Client: The target is a phosphoribosyltransferase domain-containing protein from Catenovulum, possibly just one domain: MSSSKLVISWDEFHLHTRQLASQLKSIENITGIVAVTRGGIIPTGIITSELNIRLIDTVCVSSYDKNNQQAEINLLKYPNHDGDGWLFIEDLVDSGNTIRFLKQHFPKAIFACVYAKPNGVCQTDYFVEKVKQDSWIQLPWEI

The starting binder is a nanobody: DVQLQASGGGSVQAGGSLRLSCVASQNTVVFHMMGWYRQVPGSQRERVALINPFMSAAAGSVEGRFTISRDNAKNSIYLQMNNLKPEDSAVYYCRARTGKLYWGQGTQVTVSS

Co-folded model of the target and the binder:
Amino acid sequence: MSSSKLVISWDEFHLHTRQLASQLKSIENITGIVAVTRGGIIPTGIITSELNIRLIDTVCVSSYDKNNQQAEINLLKYPNHDGDGWLFIEDLVDSGNTIRFLKQHFPKAIFACVYAKPNGVCQTDYFVEKVKQDSWIQLPWEI
Amino acid sequence: DVQLQASGGGSVQAGGSLRLSCVASQNTVVFHMMGWYRQVPGSQRERVALINPFMSAAAGSVEGRFTISRDNAKNSIYLQMNNLKPEDSAVYYCRARTGKLYWGQGTQVTVSS
């Protein structure tokens, strides 16, 4: 039985997220950062501090991992812009469907994730670590 | 002020290979995210491969067949496309980002069965 639980410690997560922030420092003219809730909240806190960016917003979407079909993603709260100058942060991109949906509303946004699985990796613009698709990833704030 | 020149498209039989090249006009592109996109008529562009200074990846739909690579000395990225299928037929574009997005001109890939 292939078991693929990957436990990420706070120290590892902090290191990887600072590495992501280091990549993102090369991006010119960032106006603000959007956390893709909920997983994006904690990495955003680290990244905004590393980039010294004070304008922080959130985008709230519902999950939809039912029949592997894109059933419905609800945009519960969203900024009023096309994403130009905005950096959107997730902790992990799995299928990439959330980012694909957000790109329709924010076509000029930059997307960054700390971790990426193969099926979703081409939806993000930046990532630090690629992990196996069948991994069960436990982030340090999860029980 | 960044210019991208994509080349290497053409016609090939199914099962064949092509190598696309994208040359950037300035050094700053090699420090930023680059990728290859493709578009068929009536669809949006989709990214099939990306590369950053630390890692590279190909989309799941072309995993194992397409490989992106970078040659910093030539300010270039490449897309090696193996075992091509008719559904890979599309216009292929390279893209670079330094804060602003820069697109290359498209290069047509046609795979006949």
């Amino acid at each position: 039985m292939s078991s693929s639980k990957l436990v990420i410690s706070w120290d590892e997560f902090h290191l990887h997220t600072r590495q992501l922030a280091s990549q993102l420092k090369s991006i010119e003219n960032i106006t603000g950062i959007v956390a893709v809730t909920r997983g994006g909240i904690i990495p955003t806190g680290i990244i905004t501090s590393e980039l010294n960016i004070r304008l922080i917003d959130t985008v709230c979407v519902s999950s939809y991992d039912k029949n592997n079909q894109q059933a419905e993603i609800n945009l519960l709260k969203y900024p009023n812009h096309d994403g130009d100058g905005w950096l959107f942060i997730e902790d992990l991109v799995d299928s990439g469907n959330t980012i694909r949906f957000l790109k329709q509303h924010f076509p000029k946004a930059i997307f960054a994730c700390v971790y990426a699985k193969p099926n979703g990796v081409c939806q993000t613009d930046y990532f630090v670590e690629k992990v196996k698709q069948d991994s069960w990833i436990q982030l340090p704030w999860e029980i | 002020d960044v210019q991208l020149q994509a080349s290497g498209g053409g016609s090939v039989q199914a099962g064949g290979s092509l190598r696309l090249s994208c040359v950037a006009s300035q050094n700053t592109v090699v420090f930023h995210m680059m990728g290859w996109y493709r578009q068929v008529p009536g669809s949006q562009r989709e990214r099939v491969a990306l590369i950053n200074p630390f890692m590279s990846a190909a989309a799941g739909s072309v995993e194992g067949r397409f490989t992106i690579s970078r040659d910093n000395a030539k300010n270039s990225i490449y897309l090696q496309m193996n075992n091509l299928k008719p559904e890979d037929s599309a216009v292929y574009y390279c893209r670079a980002r330094t804060g602003k997005l820069y697109w290359g001109q498209g290069t047509q890939v046609t795979v006949s069965s």

How does it sit?

Consultant: Numbered sequentially rather than by an antibody scheme, its CDR1 touches target Ser26, Asp125 and Tyr126. CDR2 covers target Gln23, Val121, Cys122, Phe127 and Val128, while CDR3 reaches Lys108 through Ile110 and Asp125. Framework Arg47 also pairs with target Asp125. All structures and binding changes here are computed predictions, unconfirmed by measurement.

Client: What does Arg95→Tyr do in the first round? That CDR3 arginine forms a salt bridge with target Asp125.

Consultant: It is disfavored by the calculation, so the start remains the running best. No reliable binding pose emerges, perhaps because neutral tyrosine cannot replace the charge pairing.

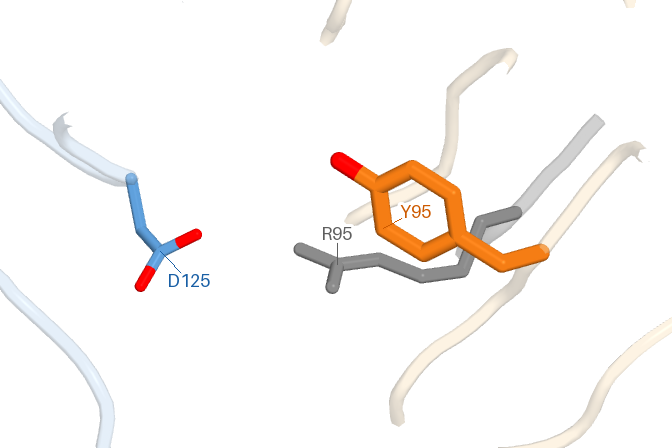
Arg95→Tyr beside target Asp125, with the old side chain gray, the new one orange and target residues blue. In every panel, a dashed line is a polar contact in that particular model; some don't hold up in repeat predictions, and the text doesn't count them.

Client: And Met55→Asn, in CDR2? The methionine rests against target Phe127 and Val128.

Consultant: This is expected to enhance affinity greatly, and becomes the running best. Asparagine still touches Phe127 and hydrogen-bonds to its backbone, while binder Glu63 gains a salt bridge with target Lys130. Exposed backbone here probably suits a short polar partner.

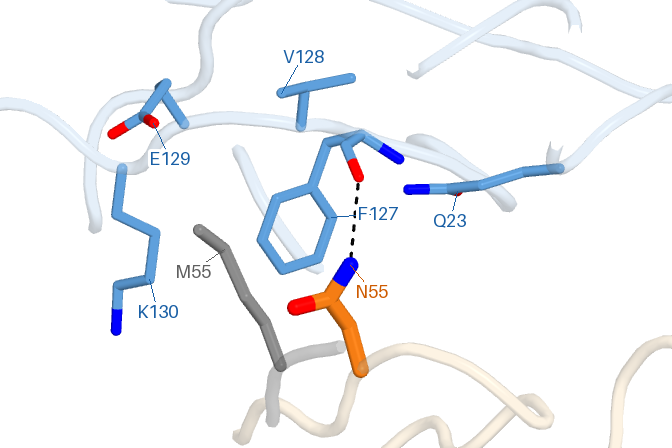
Met55→Asn with target Gln23 and Phe127 through Lys130.

Client: CDR1's His32 touches target Ser26 and hydrogen-bonds to its backbone. What about His32→Asn?

Consultant: Predicted affinity hardly changes, and histidine stays. Asparagine only grazes target Ser26 and Tyr126, suggesting the hydrogen bond contributes little.

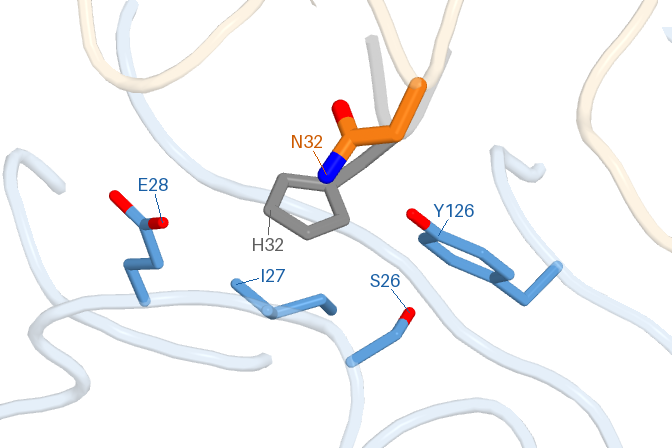
His32→Asn with target Ser26, Ile27, Glu28 and Tyr126.

Client: How does Arg97→Val fare? This CDR3 arginine bonds to the backbone of target Lys108 and Ala109 and lies against Ile110.

Consultant: The calculation strongly disfavors it, and cannot place the binder with confidence. Valine presumably lacks both the reach and the hydrogen-bond donors.

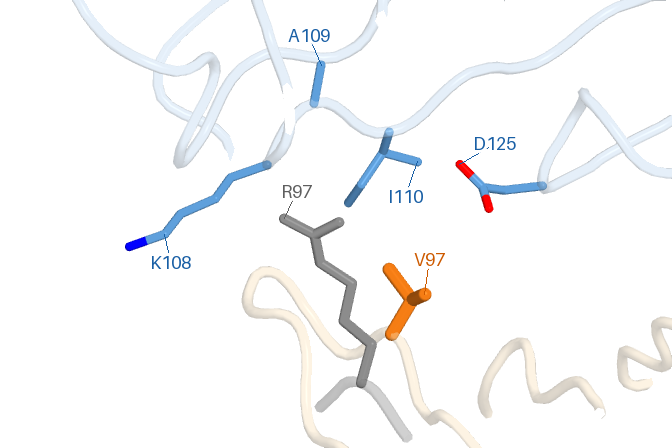
Arg97→Val with target Lys108, Ala109, Ile110 and Asp125.

Client: And Arg97→Trp, replacing those same contacts?

Consultant: It is expected to reduce affinity, so arginine stays. Tryptophan meets target Ile27 and Ile110 but makes no backbone bonds. Hydrophobic bulk seems only a partial substitute.

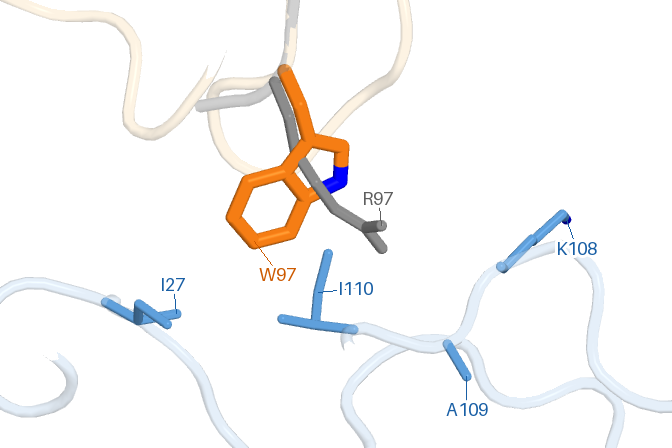
Arg97→Trp with target Ile27, Lys108, Ala109 and Ile110.

Client: In CDR2, Ala57 sits against target Val121 and Phe127. What happens with Ala57→Phe?

Consultant: That edit is disfavored by the calculation. The ring adds contact with target Cys122, Thr124 and Asp125, but binder Leu50 shifts from Cys122 to Asp125. It may crowd an already filled spot.

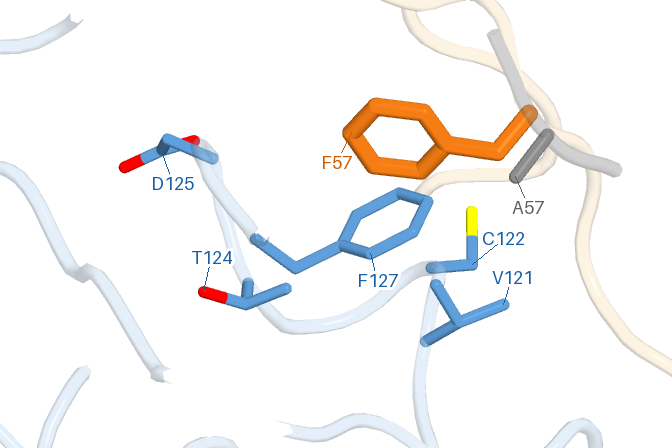
Ala57→Phe with target Val121, Cys122, Thr124, Asp125 and Phe127.

Client: What about His32→Ser, at the histidine that bonds to target Ser26?

Consultant: The calculation is indifferent, and histidine is retained. Serine makes no lasting target contact, which again suggests a peripheral position.

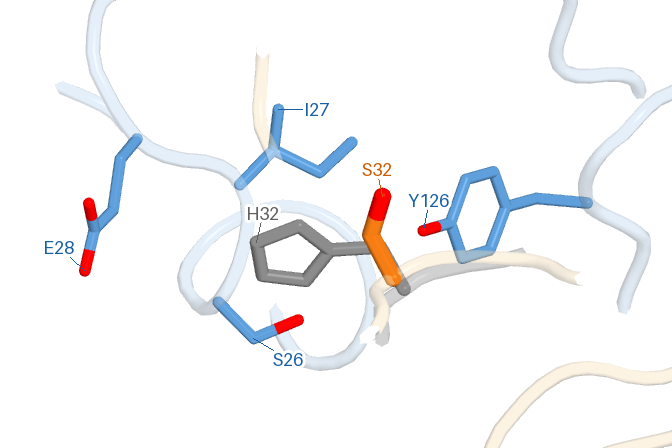
His32→Ser with target Ser26, Ile27, Glu28 and Tyr126.

Client: CDR2's Phe54 lies against target Gln23 and Tyr126. How does Phe54→Met compare?

Consultant: A large reduction in affinity is expected. Methionine keeps Gln23 but loses Tyr126, so a flat ring spanning both probably matters more than hydrophobicity alone.

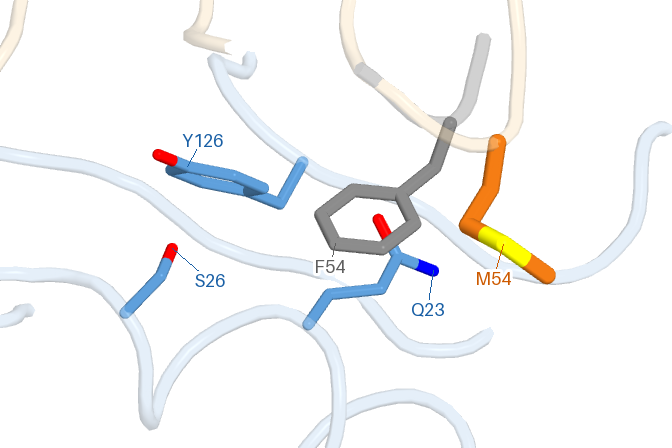
Phe54→Met with target Gln23, Ser26 and Tyr126.

Client: And Met33→Ile, in CDR1? In the running best, the methionine touches target Asp125.

Consultant: It is favored by the calculation and carried forward. Isoleucine contacts target Ile110 and Tyr126 as well as Asp125. Its compact, branched shape likely fits that partly hydrophobic patch more snugly.

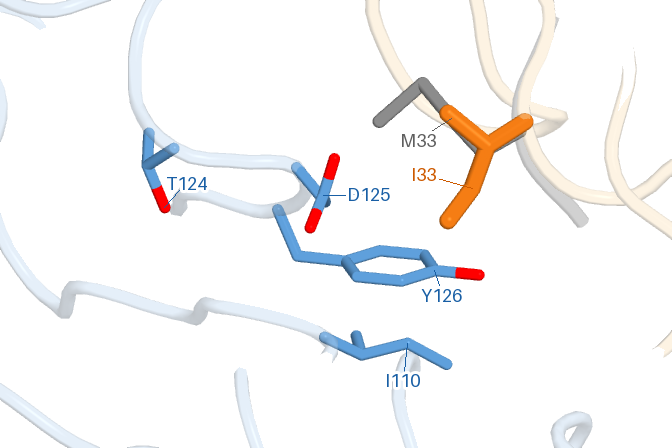
Met33→Ile with target Ile110, Thr124, Asp125 and Tyr126.

Client: What does Pro53→Ala do? That CDR2 proline has no consistent target contact.

Consultant: Expected affinity is about the same, and proline stays. Alanine also stays clear of the target. A salt bridge appears between binder Glu46 and target Arg100, without evident benefit.

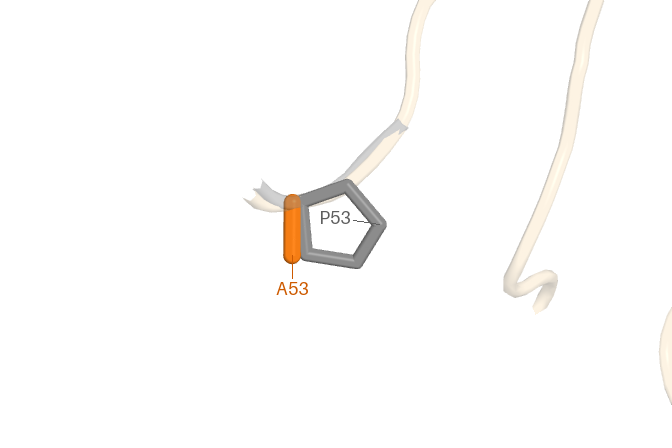
Pro53→Ala, with no target residue near enough to draw.

Client: Next door, Asn52 bonds to the backbone of target Asp125 and touches Tyr126. What about Asn52→Leu?

Consultant: It is heavily disfavored by the calculation, which yields no dependable pose. Leucine is similar in size but cannot make that hydrogen bond, the likely cause.

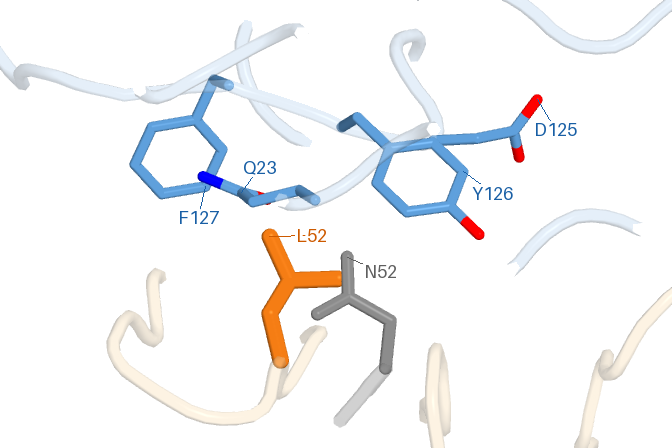
Asn52→Leu with target Gln23, Asp125, Tyr126 and Phe127.

Client: Binder Ile33 now contacts target Ile110, Asp125 and Tyr126. How does Ile33→Pro fare?

Consultant: Affinity is expected to fall sharply. Proline retains only Tyr126, and binder Asn55 loses its bond to target Phe127, although binder Arg95 pairs with Asp125 again. Proline probably underfills the patch and may distort the backbone.

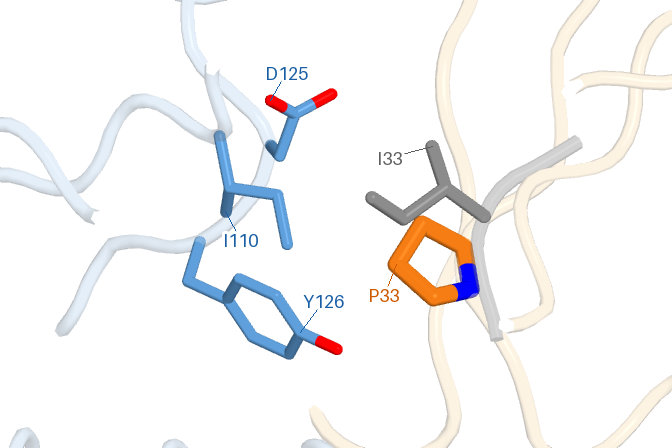
Ile33→Pro with target Ile110, Asp125 and Tyr126.

Client: And Leu101→Trp, in CDR3? The leucine only brushes target Pro107.

Consultant: The edit is expected to enhance affinity and joins the running best. Tryptophan lies against target Lys108 and hydrogen-bonds to its backbone. Binder Arg95 gains a bond to target Pro107's backbone and binder Glu46 pairs with target Arg100, while binder Arg97 gives up its backbone bonds. A broad ring with a donor seems to suit this loop, though the rearrangement may contribute.

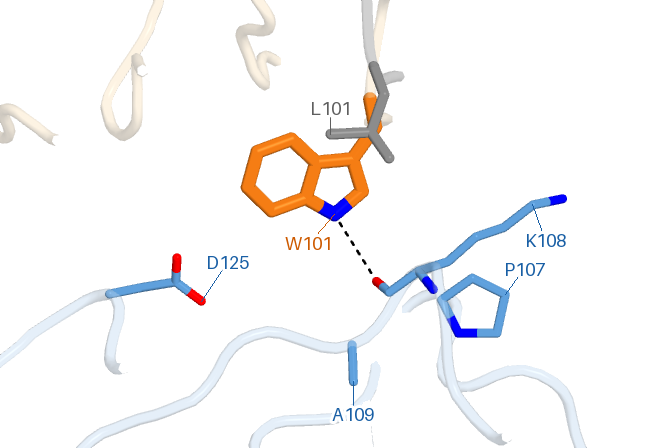
Leu101→Trp with target Pro107, Lys108, Ala109 and Asp125.

Client: What of Asn52→Gly, at the asparagine holding target Asp125's backbone and touching Tyr126?

Consultant: The calculation disfavors it by a wide margin. Glycine makes no stable contact, binder Phe54 loses target Tyr126, and binder Arg47 and Arg95 lose bonds to target Gln123 and Pro107. Together with the leucine result, this suggests the amide anchors the interface.

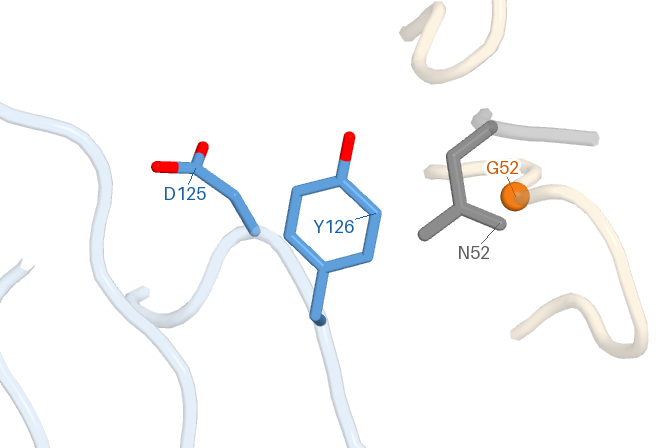
Asn52→Gly with target Asp125 and Tyr126.

Client: CDR2's Leu50 rests on target Cys122 and Asp125. What does Leu50→Val change?

Consultant: Little in predicted affinity, so leucine remains. Valine keeps only Cys122, apparently enough here.

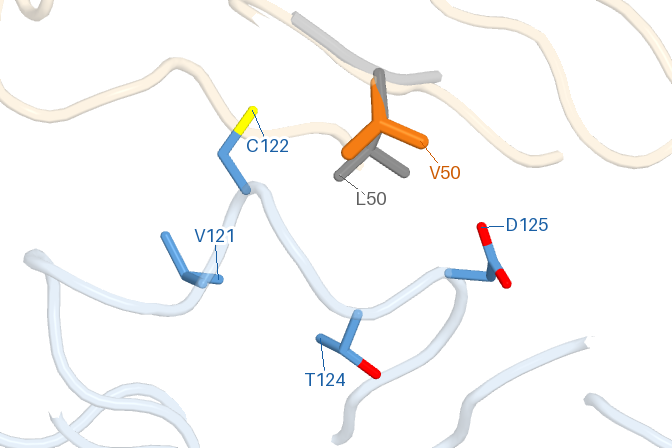
Leu50→Val with target Val121, Cys122, Thr124 and Asp125.

Client: And Ser56→His, where the CDR2 serine just skims target Phe127?

Consultant: It is neither favored nor disfavored, and serine stays. Histidine likewise makes only glancing contact. Binder Gly99's backbone gains a bond to target Asn29 while binder Glu46 loses its salt bridge, changes that may offset each other.

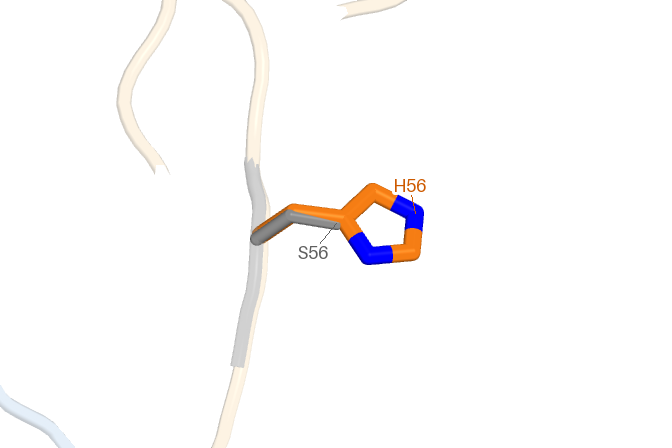
Ser56→His, with no target residue close enough to show.

Client: How about Ile33→Arg, in the patch formed by target Ile110, Asp125 and Tyr126?

Consultant: It is expected to reduce affinity substantially. Arginine keeps those neighbors and hydrogen-bonds to Tyr126, but forms no salt bridge with Asp125. Despite gains elsewhere, binder Arg47, Arg95 and Trp101 lose bonds to the backbone of target Gln123, Pro107 and Lys108. The long, charged chain probably nudges the binder out of position.

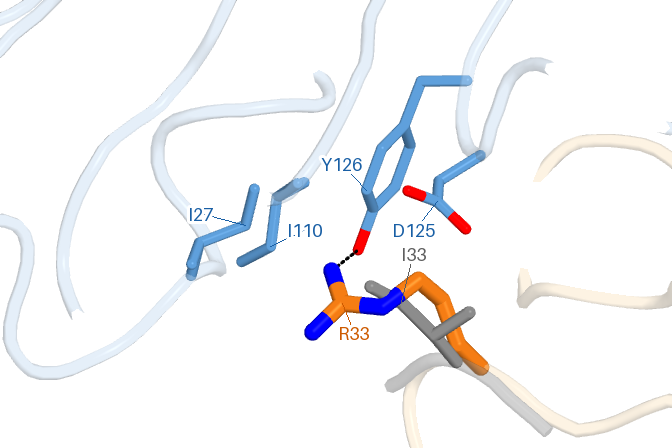
Ile33→Arg with target Ile27, Ile110, Asp125 and Tyr126.

Client: What about Ala57→Val? The alanine now touches target Val121.

Consultant: No real change in affinity is expected, and alanine is kept. Valine adds target Cys122 and Phe127, but binder Leu50 loses Cys122. As with phenylalanine, extra bulk seems to displace a neighbor's contact.

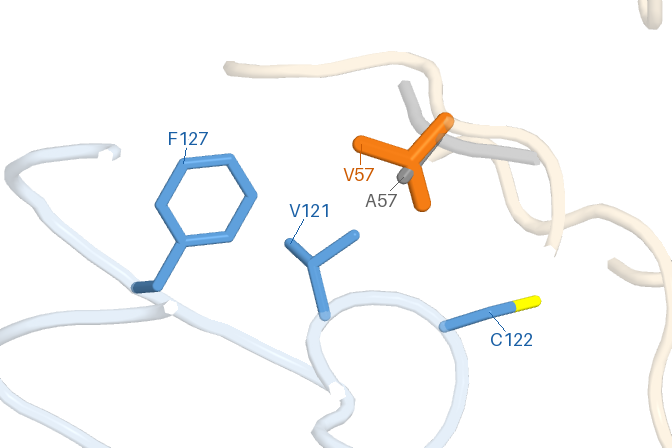
Ala57→Val with target Val121, Cys122 and Phe127.

Client: Which design comes out best overall?

Consultant: The one carrying Met33→Ile/Met55→Asn/Leu101→Trp. It has a confidently modelled interface and is strongly favored over the start by the calculation. Its sequence is: DVQLQASGGGSVQAGGSLRLSCVASQNTVVFHIMGWYRQVPGSQRERVALINPFNSAAAGSVEGRFTISRDNAKNSIYLQMNNLKPEDSAVYYCRARTGKWYWGQGTQVTVSS

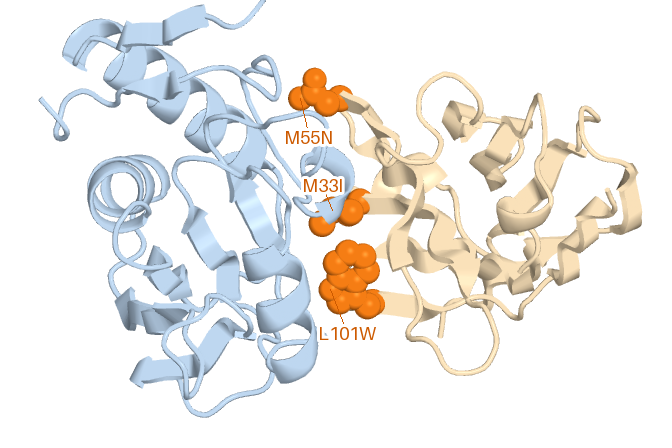
The whole final complex, target pale blue and binder pale orange, with side chains that differ from the start as orange spheres.

Client: So what does this target want from a binder?

Consultant: The predictions favor hydrogen bonds to its exposed loop backbone: binder Asn52 to target Asp125, Asn55 to Phe127, and Trp101 to Lys108. They also favor a shaped hydrophobic fit around target Tyr126, from a branched binder Ile33 and an aromatic Phe54. Arginine is preferred at binder 95 and 97, although both were tested only before their contacts shifted. Binder Arg47 grips target Cys122 through Asp125 but was never varied.

Binder positions 32, 50, 53 and 56 tolerate the edits tried, and 57 accepts alanine or valine. The predictions argue against a large ring at 57, proline or arginine at 33, and losing the amide at 52 or the ring at 54. Extra contacts alone bring no expected gain when they cost neighboring residues theirs.